# Tuning a minibinder against a Niallia protein

The target was a phage integrase SAM-like domain-containing protein from Niallia.

Target sequence: MVPRLSKSETSKVSFELFVENVVLPHFKRGLKKGTYQQKKGHCRHIKRYFKGKTFQEIEQKDIADFRSYLKDLKNSHGEPLSSMFLNLVLSTLGQIYDLACEHDVVKENIAQISRGCGK

Starting minibinder: MREEVKQKLINGFEDYMLEDLIDYLNDDEEESEEDDEDFMDALGVYFPEVKNLVSAEEFKEISKEVFKYFREKYQ

The two are predicted to dock like this:
Amino acid sequence: MVPRLSKSETSKVSFELFVENVVLPHFKRGLKKGTYQQKKGHCRHIKRYFKGKTFQEIEQKDIADFRSYLKDLKNSHGEPLSSMFLNLVLSTLGQIYDLACEHDVVKENIAQISRGCGK
Amino acid sequence: MREEVKQKLINGFEDYMLEDLIDYLNDDEEESEEDDEDFMDALGVYFPEVKNLVSAEEFKEISKEVFKYFREKYQ
């Protein structure tokens, strides 16, 4: 039997594999098929940006940089992506970190600290 | 107005959910009309006002045409 990672080992958890093996199955169980596909698309953008990173390597600055990266993306028609899309991708990133907290992969949700720090 | 809405939905899928749509369309045996409607509802979050440009009945028919268009293009 293999126990879950200890709190001291959070730095060794691959971001991409956690999304693939924990987050996406979680969404699939809880969402209608179309909504799941939308979340999967959000996760595709997020996984591409954080490819090769562990959760320890991702800091709050990197979350802010990801937001800027999304703002600079263009769609297939050369136009900026809508702010609603950007906000929903960032919301999905927050959900990823909520699950990471629940699985003791991180100690706090750094994707939402600036929005809810101090309760 | 009908054709503007149809084109806006086609462009919306291409802009925001194309890879997801292609994956969905190639997942055979599991796509009902209810699944298509749910997928369109997910896209519609990015353009909530588009539903109001036509009647609910027209939107439903346009949505079916949009999925037919993509099925013919990508299957």

All structures and binding effects here were computed, not measured, and could be mistaken.

## Helix 2 and the loop before it

The first step was A42I, in the binder's helix 2, and binding to the target probably deteriorated. Ala42 had rested against target Gln38 and formed a backbone hydrogen bond with it. With isoleucine, no reliable bound structure emerged, perhaps because a branched side chain was too bulky for so close an approach.

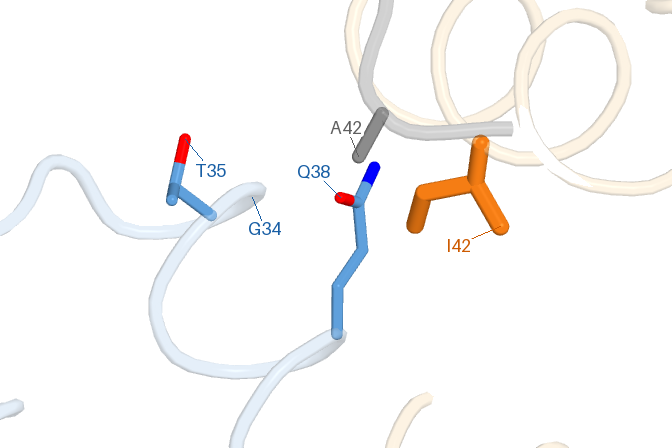
A42I beside target Gly34, Thr35 and Gln38, with the old side chain in gray, the new one in orange and target residues in blue. Dashes in these pictures mark polar contacts in a single prediction; the description keeps to bonds found in a majority of the models.

With E31F, in the binder's loop, binding was likely to be poorer. Glu31 had only grazed target Lys33, yet the variant could not be placed with confidence. That faint contact did little to explain the result, and the starting design remained the parent, the best design so far.

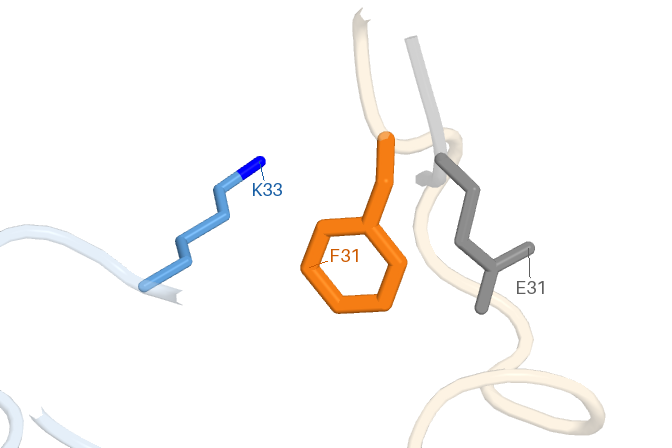
E31F near target Lys33.

## Helix 1 and its neighbors

The pair M17L and D20G, both in helix 1, was predicted to improve affinity greatly. Binder Met17 had leaned on target Gln38, while Leu17 reached both Gln37 and Gln38. Binder Asp20 had touched target Gln37, hydrogen-bonded to the Gly41 backbone and formed a salt bridge with Arg44; Gly20 merely brushed Gln37.

Elsewhere, binder Asn11 and Asp15 gained hydrogen bonds to target His77 and the Ser76 backbone, respectively, although salt bridges from binder Glu19 to target Arg48 and binder Asp23 to target Arg44 disappeared. The helix may have settled more comfortably, but neither mutation could be credited alone. Both were carried into the new parent.

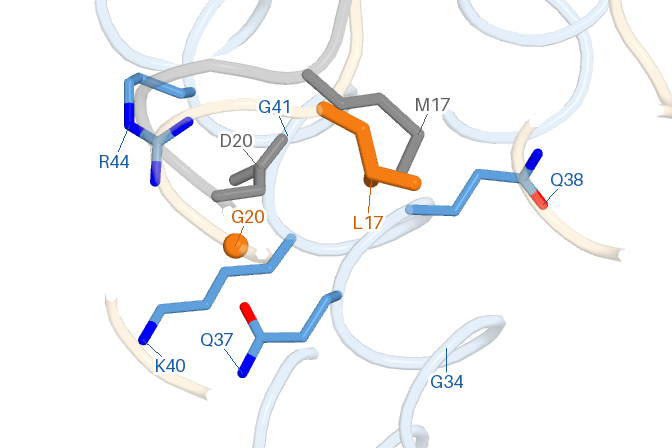
M17L and D20G with target Gly34, Gln37, Gln38, Lys40, Gly41 and Arg44.

For the variant with D15E in helix 1 and F39S in helix 2, binding probably deteriorated sharply. Binder Asp15 had hydrogen-bonded to the target loop at Asn75, Ser76 and His77, but the longer glutamate held no lasting contact despite its identical charge. Binder Phe39 had covered target Lys33, Gly34 and Gln37, whereas the small serine hardly reached that helix. Either loss could have mattered.

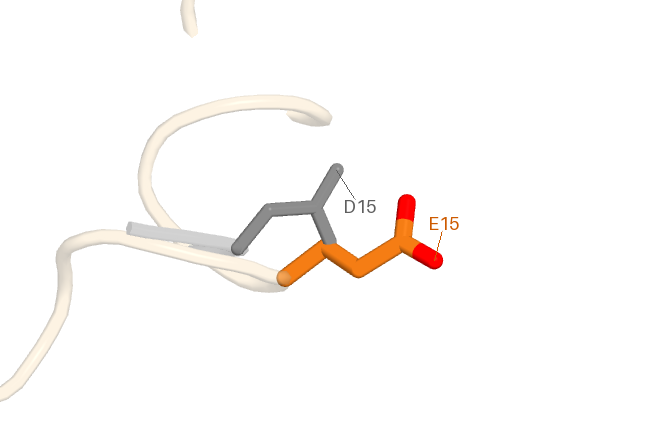
D15E, with the old binder laid onto the new pose and no target residue close enough to draw.

With E14D and L17M in helix 1, binding was likely to be much poorer. Binder Glu14 had only skimmed target Ser76 and His77, while Leu17 had nestled against target Gln37 and Gln38. The variant had no dependable binding position. Losing leucine's compact, branched shape was a plausible cause, though the accompanying mutation left that unproven.

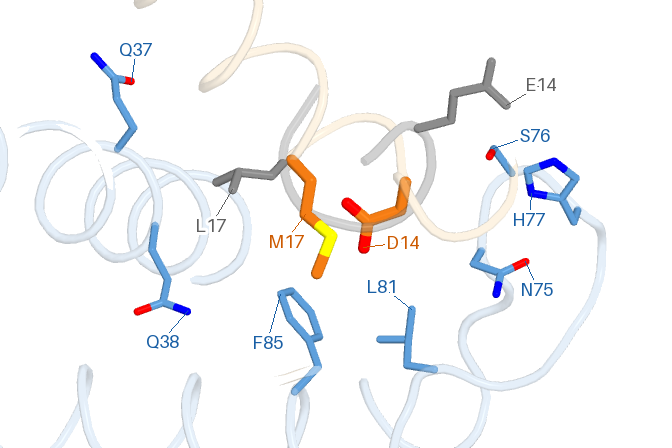
E14D and L17M laid onto the parent's pose, with target residues including Gln37, Gln38, Ser76 and His77.

## The binder loop and the flanking helices

E31F, tried on this parent, was predicted to weaken affinity. Neither glutamate nor phenylalanine at this loop position kept in touch with the target, so the contacts offered no explanation.

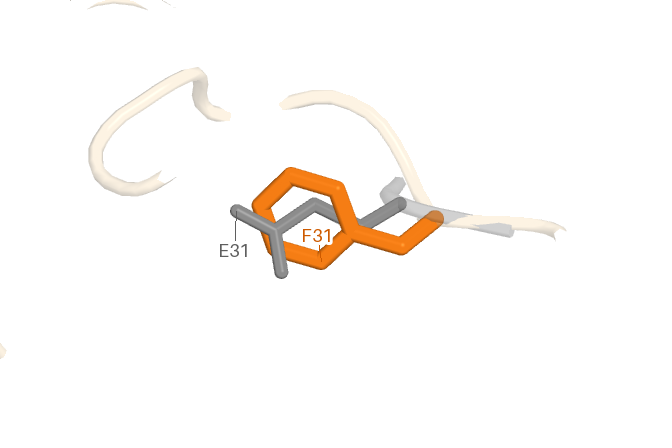
E31F, with no target residue near enough to show.

For the Y16M variant, in helix 1, binding probably fell off steeply. Binder Tyr16 had lain against target Leu81, Ser82 and Phe85 and hydrogen-bonded to the Ser82 backbone. With methionine, the modelled complex became uncertain. A flexible hydrophobic chain apparently could not replace a flat ring tipped with a hydroxyl.

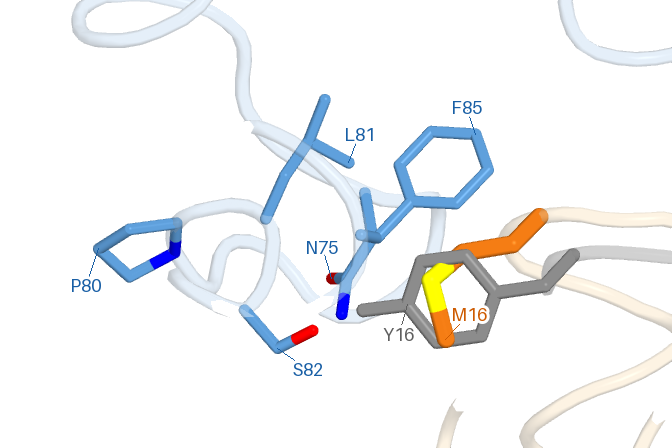
Y16M among target Asn75, Pro80, Leu81, Ser82 and Phe85.

## Helix 2 around target Gln38

With A42I made on the current parent, binding was likely to be far poorer. Here binder Ala42 had sat against target Gly34 while keeping its backbone hydrogen bond to Gln38, and isoleucine again gave no trustworthy arrangement. Glycine lets a neighboring helix come very close, which may have left room only for a small side chain.

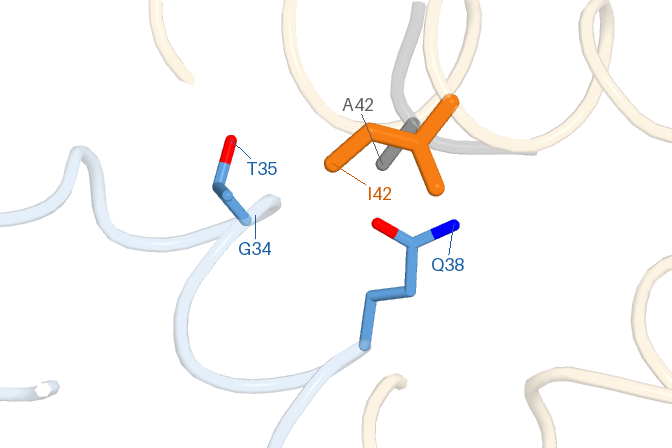
A42I facing target Gly34, Thr35 and Gln38.

V45Q, a turn farther along helix 2, was predicted to improve affinity. Binder Val45 had made only glancing contact with target Gln38, Met84 and Leu88, whereas Gln45 hydrogen-bonded to Gln38. Its longer reach and amide tip probably suited that polar partner. Nearby, binder Ala42 moved its packing from target Gly34 to Gln38, and binder Leu17 lost touch with target Gln37. V45Q joined the parent.

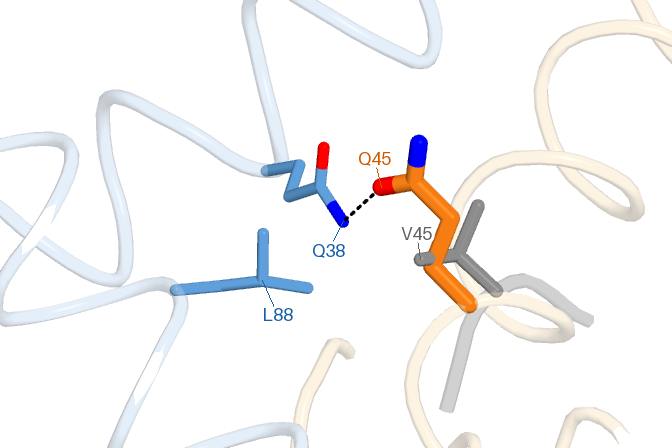
V45Q with target Gln38 and Leu88.

## The binder loop at target Lys33

For the E29L variant, binding probably deteriorated a great deal. Glu29, in the binder's loop, had formed a salt bridge with target Lys33, and the variant could not be positioned reliably. Leucine has no charge to offer a lysine, so the lost attraction was a likely cause.

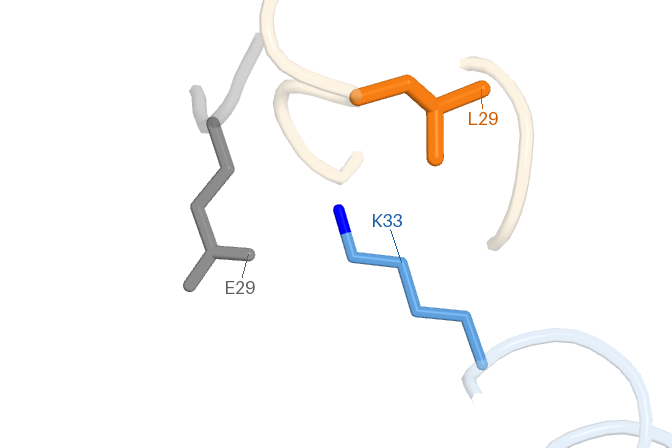
E29L laid onto the parent's pose, beside target Lys33.

## Along the face of helix 1

With Y16E in helix 1 and P48I in the loop after helix 2, binding was likely to be much poorer. No convincing complex remained. Glutamate put a charge where binder Tyr16 had met the hydrophobic target residues Leu81 and Phe85. Binder Pro48 had scarcely touched target Met84, but replacing a rigid proline could also have altered the loop.

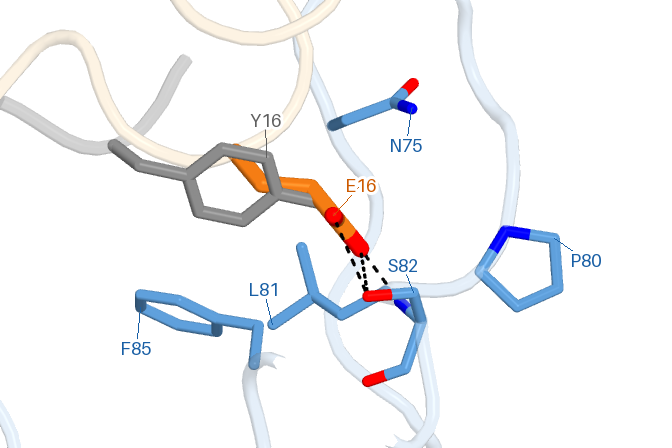
Y16E with target Asn75, Pro80, Leu81, Ser82 and Phe85.

G12Y, in helix 1, was predicted to weaken affinity severely. Binder Gly12 had no persistent target contact to lose, yet the variant's placement was uncertain. The large ring may have crowded the interface, though the contacts did not establish that.

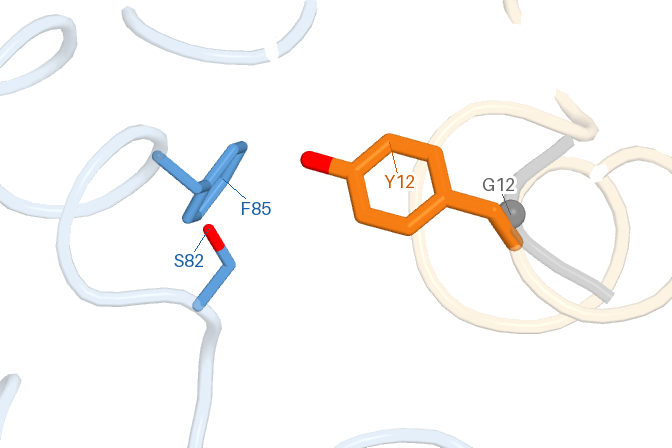
G12Y laid onto the parent's pose, near target Ser82 and Phe85.

For the D15M variant, binding probably worsened sharply. Binder Met15 still lay against target Asn75 and His77, as aspartate had, but the hydrogen bonds to Asn75, Ser76 and His77 were gone. A new hydrogen bond from binder Asp38 to target Thr35 did not compensate. Together with the earlier glutamate variant, this suggested that the target loop preferred a carboxylate held at aspartate's short reach.

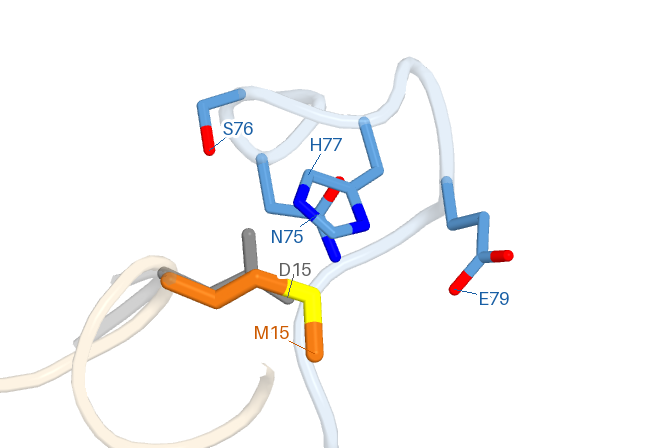
D15M beside target Asn75, Ser76, His77 and Glu79.

With N11T and E19K, both in helix 1, binding was likely to be far poorer. Binder Asn11 had rested on target His77, and binder Glu19 had formed a salt bridge with target Arg44. The variant yielded no credible bound structure. Lysine facing arginine suggested charge repulsion, although the threonine's share could not be separated.

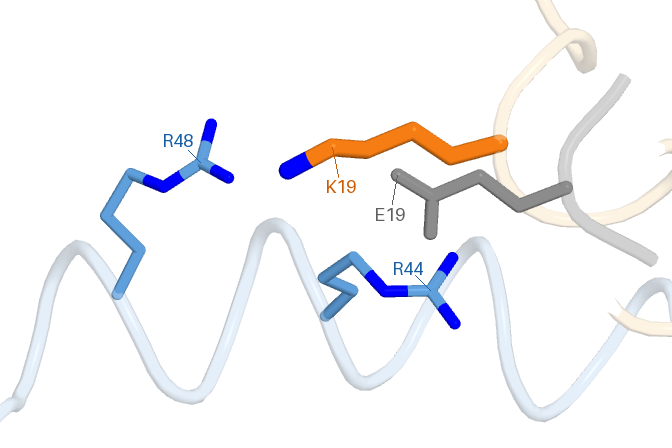
E19K with target Arg44 and Arg48.

E14R with Y16L, in the same helix, was predicted to weaken affinity greatly. How this variant would sit on the target was unclear. Binder Glu14 had been at the fringe of target Ser76 and His77, so suspicion fell more on leucine, which lacked the ring and hydroxyl that binder Tyr16 had presented around target Ser82. The charge reversal could have contributed too.

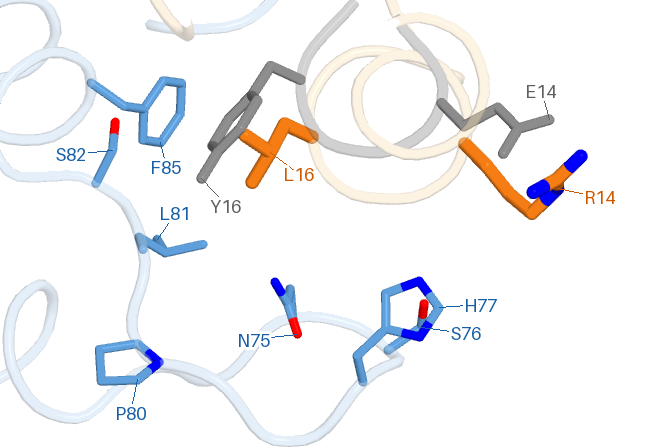
Y16L and E14R with target residues including Ser76, His77, Leu81, Ser82 and Phe85.

## The binder loop and the contacts on either side

For the E31F variant of the parent carrying V45Q, binding probably improved. Neither the old nor the new loop residue held a steady target contact. Elsewhere, binder Asp15 and Asp38 lost hydrogen bonds to the backbones of target Ser76 and Gly34, respectively, and binder Asp35 stopped packing against target Lys33. The contacts did not explain why a mutation that had fared worse on earlier parents helped here. E31F was carried forward.

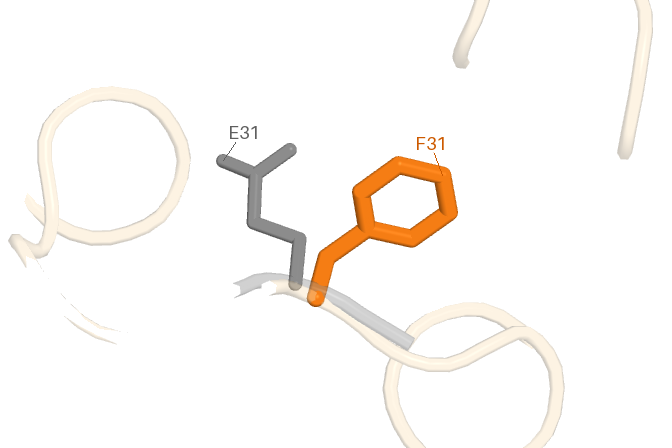
E31F, with no target residue within drawing distance.

With Y16W in helix 1 and D38E in helix 2, binding was likely to be much poorer. Binder Trp16 only brushed target Ser82 and Phe85, losing tyrosine's packing and hydrogen bond. Binder Glu38 lost the salt bridge that aspartate had made with target Lys32. The binder shifted, bringing its Tyr24 and Phe31 onto target Gln37 and its Asp27 to target Lys40, while its Asn11 and Leu17 left target His77 and Gln38. Both mutations enlarged a side chain while keeping its general chemistry, suggesting that exact fit mattered at one or both sites.

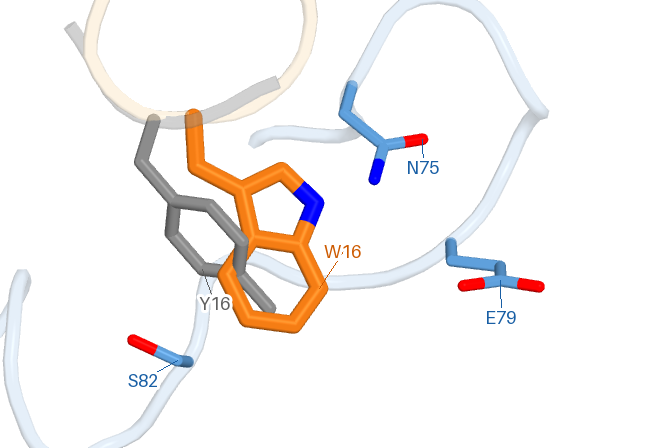
Y16W, with the old binder laid onto the new pose, near target Asn75, Glu79 and Ser82.

## The whole interface

The best design carried M17L, D20G, E31F and V45Q. It was predicted to bind far better than the start, with a confidently modelled interface.

Final sequence: MREEVKQKLINGFEDYLLEGLIDYLNDDEEFSEEDDEDFMDALGQYFPEVKNLVSAEEFKEISKEVFKYFREKYQ

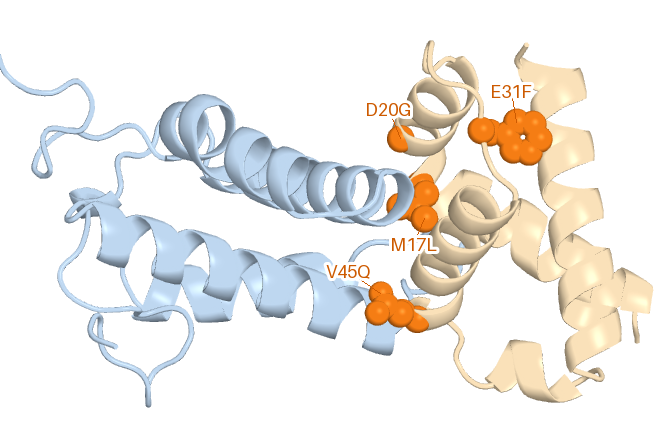
The final complex, with the target in pale blue, the binder in pale orange and side chains that differ from the start as orange spheres.

On binder helix 1, the predictions favored a short hydrogen-bonding aspartate at 15 for the target's Asn75 to His77 loop, and tyrosine at 16 for target Leu81, Ser82 and Phe85. They also favored Leu17 and Gly20 as a pair. On helix 2, they favored a small alanine at 42 and an amide at 45, both meeting target Gln38. The binder's aromatic Phe39 and Tyr46 supplied further packing, though neither was tested alone.

Around these sat acidic binder residues facing the target's positive charges: Glu19 for Arg44, Asp23 for Lys40, Glu29 and Asp35 for Lys33, and Glu34 and Asp38 for Lys32. The predictions argued against removing or reversing such charges where that was tried, adding bulk at binder positions 12 or 42, or replacing Asp15 or Tyr16. Phenylalanine at binder position 31 was favored only once Gln45 was present, so it offered no general rule.